Substitutions on a nanobody against a PqqD family chaperone

The starting design was a nanobody, a single antibody domain that meets its target mainly through three loops, CDR1, CDR2 and CDR3. The target was a PqqD family peptide modification chaperone from an Actinomycetes bacterium, possibly one domain of a longer protein. The modelling gave no confident pose for the starting design, so how it sat on the target, and what each loop touched, could not be said. Both the structures and the binding outcomes described here were computed, and none was measured. Each candidate was compared with the template, meaning the best design up to that point. Residues are numbered sequentially along each chain shown.

Target sequence: MNTWKADDIPAASRQAAVAGEYGRYALLNLGDLAAPPLILRDTAGQLWELIDGRRTVSELVGVVADLFGVEAEDVEGRVVEFLGELEALGLVSAA
Starting nanobody sequence: QVQLAESGGGLVQPGGSLRLSCSASGGLSDFNFLGWYRQAPGKQRELVASIIDLGGPFTNYADSVKGRFTISRDNVEKRVYLEMNNLKPEDTAVYYCNAKSIRGNYWGQGTQVTVSS

The first candidate carried N32D, in CDR1. With no dependable pose for the starting design, the contacts of the binder's N32 were unknown. The predicted effect of N32D was that binding got stronger, and it became the template. In its modelled pose, D32 hydrogen-bonded to the target's T43 and to that residue's backbone, and lay against T43 and F68. It also sat near the target's D42, a like charge. A plausible reading is that the hydrogen bonds outweighed that repulsion.

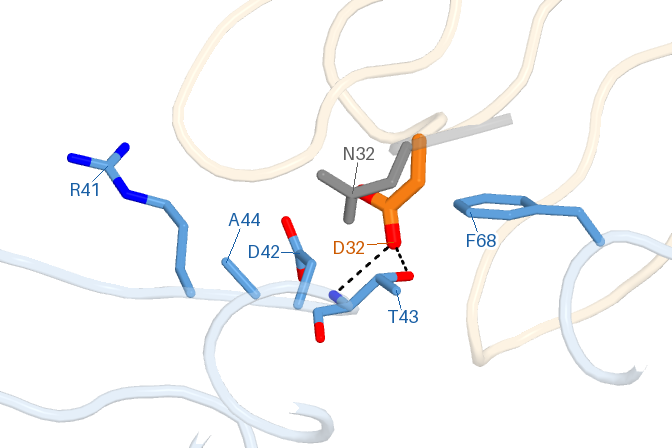
Close-up of N32D, with the old side chain in gray, the new one in orange and the target's residues, including D42, T43 and F68, in blue. Here and below, any dashes link polar atoms that lie close in one sampled model; the text follows the consensus of the predictions, so the two can differ.

Next came G55N in CDR2 plus I102L in CDR3. G55 had offered only a backbone hydrogen bond to the target's R78, and I102 had made marginal contact with Y22, D42 and Q46. As for G55N + I102L, the binder was predicted to end up binding better, and both were carried forward. N55 kept the backbone hydrogen bond and added contact with the target's L40 and F82, while L102 rested more firmly on D42 and Q46. The binder's framework residue L47 also gained contact with D74. The added side-chain contact probably helped, though the two substitutions were never separated.

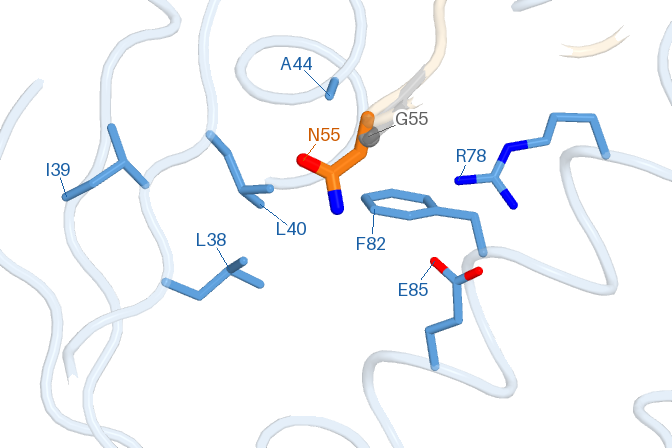
Close-up of G55N, with the target's L40, R78, F82 and E85 among the residues drawn.

D32Y returned to CDR1, replacing the aspartate that bonded to the target's T43 and touched F68. The model said this substitution greatly weakened the interface with the target, and the template stood. No dependable pose emerged, so Y32's contacts are unknown. Tyrosine is bulkier and lacks the acid's charge, and either difference may have mattered.

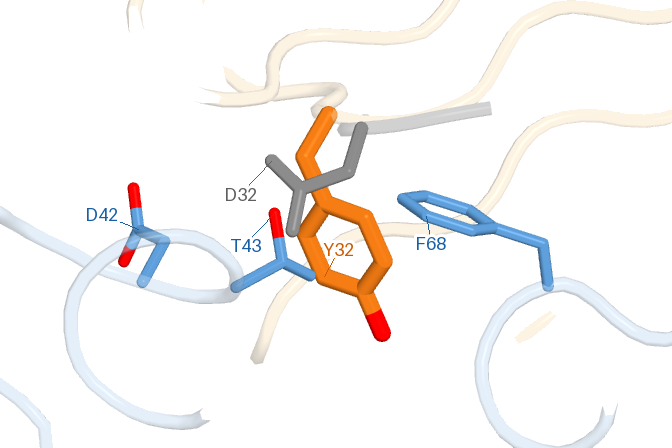
Close-up of D32Y, with the target's D42, T43 and F68.

G56D changed a small CDR2 residue that only grazed the target's R78. The predicted effect was weaker binding, so G56 was retained. D56 made a backbone hydrogen bond to R78, but N55 lost its own, and the new acid lay close to the target's E85. Repulsion between the two negative charges is the probable cost.

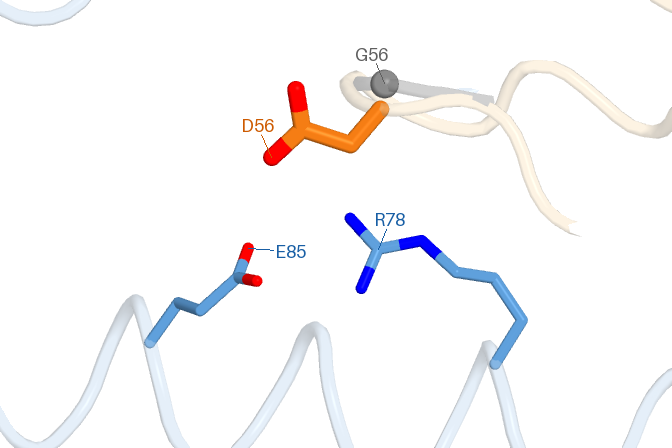
Close-up of G56D, with the target's R78 and E85.

K100L + R103N altered two basic CDR3 residues. K100 had lain against the target's F68, and R103 had made slight contact with D42. As for K100L + R103N, the binder was predicted to end up binding far worse, and neither was kept. The pose was no longer trustworthy. Both substitutions removed positive charge, which may have hurt beside an acidic residue such as D42, but the pair does not show which loss counted.

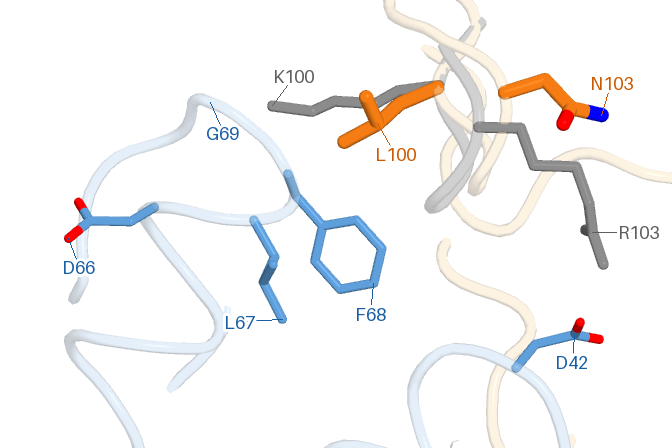
Close-up of K100L + R103N, laid onto the earlier design's pose, with the target's D42, F68 and G69 among the residues drawn.

D32N + L102G + R103Y touched CDR1 and CDR3 together. In the template, D32 bonded to the target's T43, L102 covered D42 and Q46, and R103 brushed D42. The model said the combination weakened the interface with the target, and the template was unchanged. N32 kept only its contact with F68, while G102 and Y103 had no lasting contact. Glycine has no side chain with which to replace leucine's contact, but the overall loss cannot be assigned to one position.

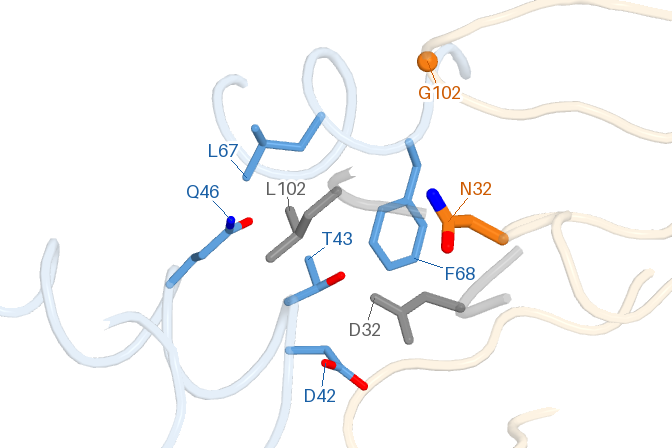
Close-up of D32N + L102G, with the target's D42, T43, Q46 and F68 among the residues drawn.

N55W + K100F + R103N put large aromatics at two positions and removed a charge at a third. N55 had touched the target's L40 and F82 and bonded to R78 through its backbone; K100 had met F68, and R103 had lightly met D42. The predicted effect was much weaker binding, and the template held. Without a reliable pose, the new contacts are unknown. Tryptophan's bulk may have suited the N55 site poorly, though three simultaneous changes leave that open.

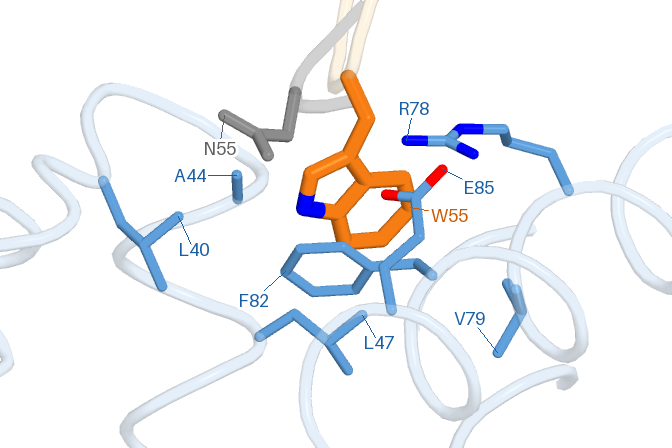
Close-up of N55W, laid onto the earlier design's pose, with the target's L40, R78, F82 and E85 among the residues drawn.

N105D placed an acid near the end of CDR3, where N105 had no lasting contact with the target. As for N105D, the binder was predicted to end up binding about as well as before, and the substitution was not adopted. D105 made no lasting contact either, which fits the small effect.

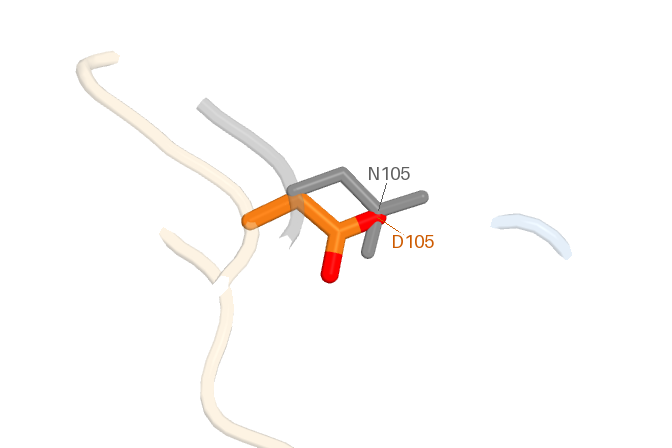
Close-up of N105D, where no target residue is close enough to be drawn.

I52T + L102F paired a CDR2 change with a CDR3 change. I52 had sat against the target's F68 and V75, and L102 against D42 and Q46. The model said the pair greatly weakened the interface with the target, so both original residues stayed. The pose was lost. Threonine is more polar than isoleucine and may have been a poorer partner for F68 and V75, but L102F could equally have contributed.

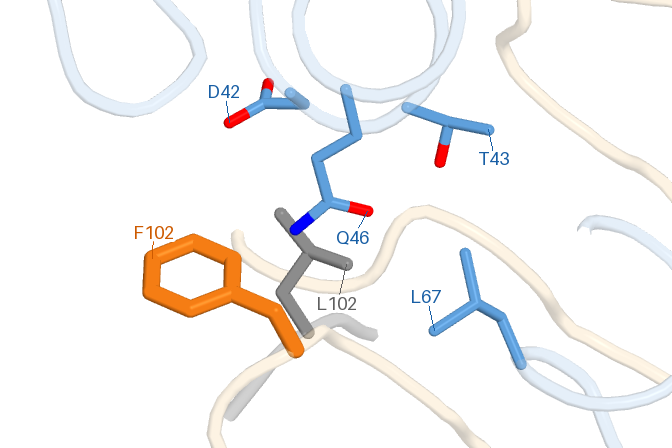
Close-up of L102F, with the target's D42, T43, Q46 and L67.

F33M + F58L exchanged two phenylalanines for aliphatic residues. F33, in CDR1, had met the target's F68 and V70; F58, in CDR2, had met G77 and R78. The predicted effect was that binding got much weaker, and neither substitution went forward. The binder shifted in the model. M33 kept F68 but not V70, L58 kept R78 but not G77, and the binder's L47 lost D74. Losing two aromatic rings may have loosened the fit, without showing which mattered more.

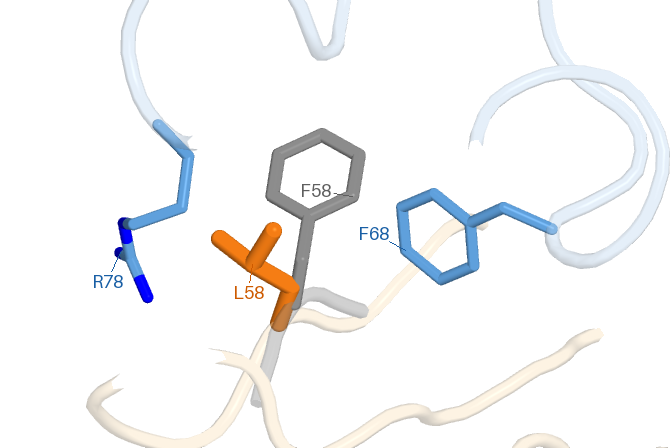
Close-up of F58L, with the old binder laid onto the new pose and the target's F68 and R78 drawn.

D32N + N55K changed one residue in each of the first two loops. D32 had bonded to the target's T43, and N55 had touched L40 and F82 with a backbone hydrogen bond to R78. As for D32N + N55K, the binder was predicted to end up binding far worse, and the template remained. No confident contacts could be assigned. Lysine would bring positive charge towards the positively charged R78, a possible penalty that this pairing cannot isolate.

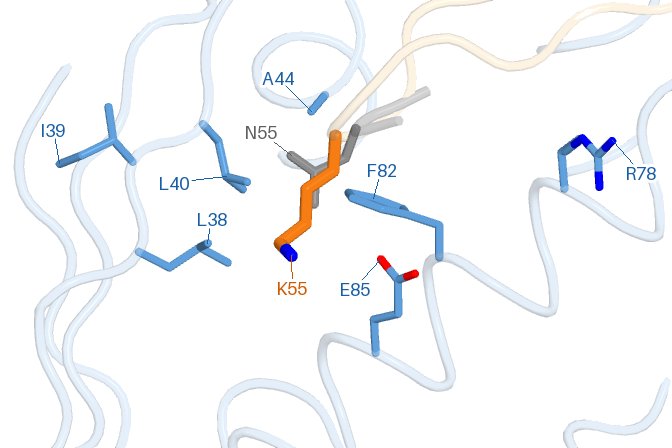
Close-up of N55K, with the target's L40, R78, F82 and E85 among the residues drawn.

D32N + F33W + L102Y kept some polarity at 32 and enlarged the aromatic at 33. The template's D32 bonded to the target's T43, F33 met F68 and V70, and L102 met D42 and Q46. The model said the trio weakened the interface with the target, and it was set aside. N32 kept a hydrogen bond to T43 and contact with F68. W33 moved to V70 and D74, and Y102 held nothing lasting. N55 gained contact with A44 and a hydrogen bond to the backbone of I39, but L47 lost D74. The new contacts apparently did not make up for the old.

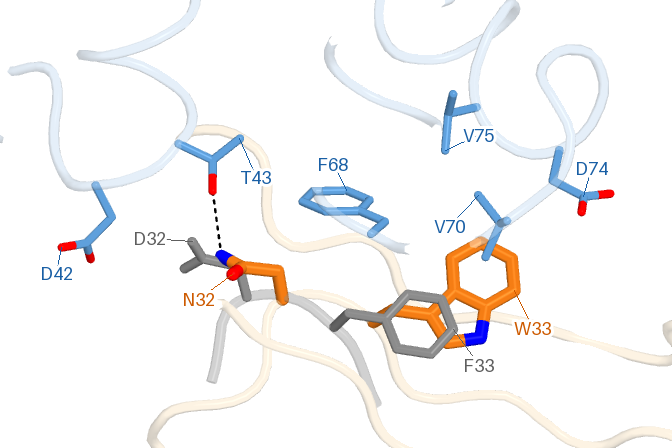
Close-up of D32N + F33W, with the target's D42, T43, F68, V70 and D74 among the residues drawn.

D32N was then tried alone, against the same aspartate with its hydrogen bonds to the target's T43 and contact with T43 and F68. The predicted effect was much weaker binding, and D32 stayed. N32 still touched F68 but lost both its hydrogen bonds and its packing against T43. Asparagine is close to aspartate in size but uncharged, so the acid itself appears to matter here, even with D42 nearby.

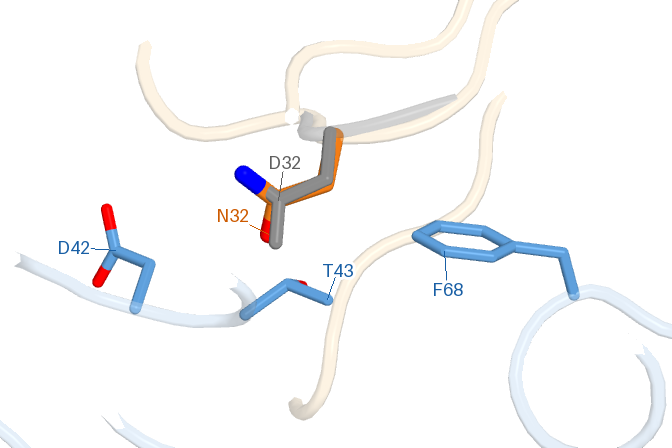
Close-up of D32N, with the target's D42, T43 and F68.

F33L + I52V + L54Q changed three nonpolar residues. F33 had met the target's F68 and V70, and I52 had met F68 and V75. L54, in CDR2, had touched T43, A44, L47, R78, V79 and F82, with a backbone hydrogen bond to R78. As for F33L + I52V + L54Q, the binder was predicted to end up binding far worse, and the template was kept. The pose became uncertain. Glutamine's polarity would sit awkwardly among L47, V79 and F82, which may explain part of the loss.

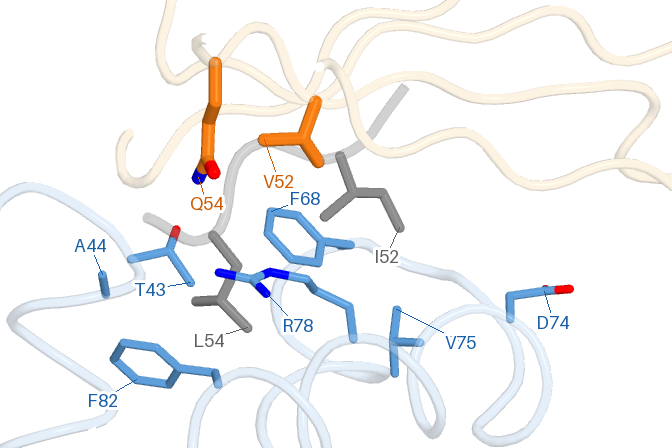
Close-up of L54Q + I52V, laid onto the earlier design's pose, with the target's T43, A44, F68, V75, R78 and F82 among the residues drawn.

L54A + N55G trimmed two neighbours in CDR2: L54, with the broad contacts just described, and N55, which touched the target's L40 and F82. The model said the pair greatly weakened the interface with the target, so both side chains were retained. No dependable pose remained. Both replacements are smaller, and lost contact area is the likely reason, though its division between them is unknown.

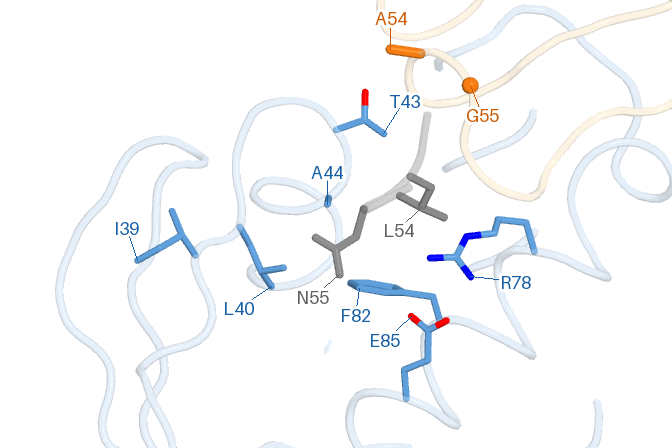
Close-up of L54A + N55G, laid onto the earlier design's pose, with the target's L40, T43, A44, R78 and F82 among the residues drawn.

D32V replaced the acid that bonded to the target's T43 with a nonpolar side chain. The predicted effect was that binding got much weaker, and D32 was left in place. The pose could not be trusted. Valine's side chain cannot hydrogen-bond, which probably cost the link to T43.

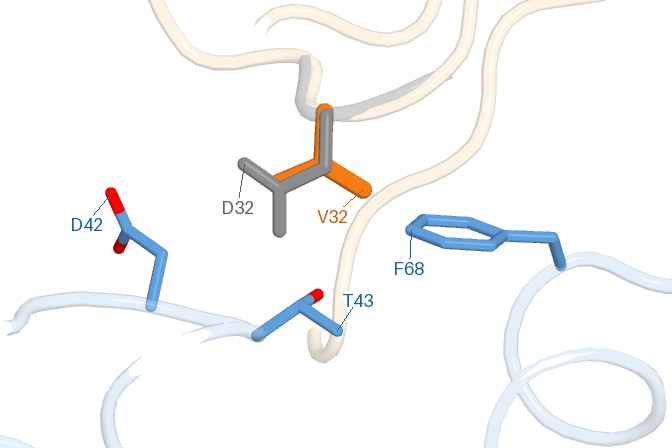
Close-up of D32V, laid onto the earlier design's pose, with the target's D42, T43 and F68.

G56R + F58V + N105D combined two CDR2 changes with the CDR3 change seen earlier. G56 had barely met the target's R78, F58 had met G77 and R78, and N105 had met nothing lasting. As for G56R + F58V + N105D, the binder was predicted to end up binding better, and all three were carried into the template. R56 formed salt bridges with the target's E81 and E85 and a backbone hydrogen bond to R78. V58 rested on R78 and E81, and D105 remained without contact. I52 and N55 gained hydrogen bonds to R78, while L54 lost its own and its contacts with L47 and V79. Opposite charges meeting at position 56 are the likeliest source of the gain, but F58V was not tested separately.

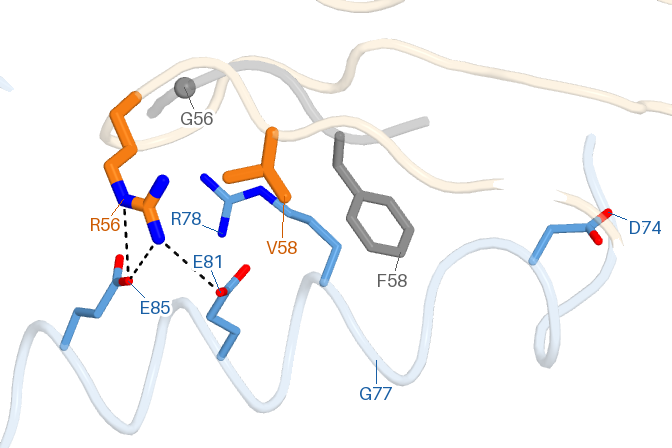
Close-up of F58V + G56R, with the target's G77, R78, E81 and E85 among the residues drawn.

That candidate was the overall best, predicted to bind far better than the starting design and with a confident modelled interface. It differs from the start by N32D, G55N, G56R, F58V, I102L and N105D.

Sequence of the best design: QVQLAESGGGLVQPGGSLRLSCSASGGLSDFDFLGWYRQAPGKQRELVASIIDLNRPVTNYADSVKGRFTISRDNVEKRVYLEMNNLKPEDTAVYYCNAKSLRGDYWGQGTQVTVSS

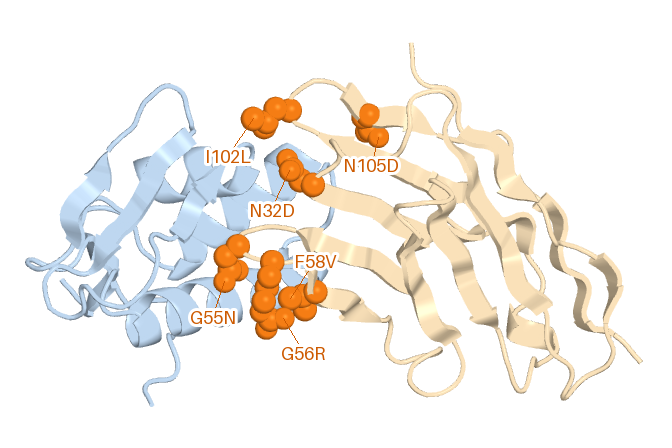
The whole final complex, with the target in pale blue, the binder in pale orange and the side chains that differ from the start as orange spheres.

The predictions favor a binder that matches a mixed surface, part greasy and part charged. Position 32 is the clearest case: aspartate, bonded to the target's T43, was preferred over asparagine, tyrosine and valine, each tried alone. In CDR2, position 56 favors a positive side chain facing E81 and E85; aspartate there was predicted to be worse, while arginine came with a gain shared with other changes.

Other lessons are less certain, because the substitutions came in groups. The predictions favor keeping phenylalanine at 33, isoleucine at 52 and leucine at 54 against the nonpolar parts of the target, and asparagine at 55 near R78 and F82. Leucine at 102, resting on D42 and Q46, was kept over glycine, phenylalanine and tyrosine, though each of those arrived with other changes. At 58, valine appeared in a gain and leucine in a loss, which settles little. In CDR3, K100 and R103 seem worth keeping: in the final model K100 lies on F68 and hydrogen-bonds to its backbone, and R103 forms a salt bridge with D42. Position 105 seems free to vary between asparagine and aspartate. What the predictions advise against is acid beside E85, loss of the acid at 32, and wholesale trimming of the nonpolar CDR2 contacts.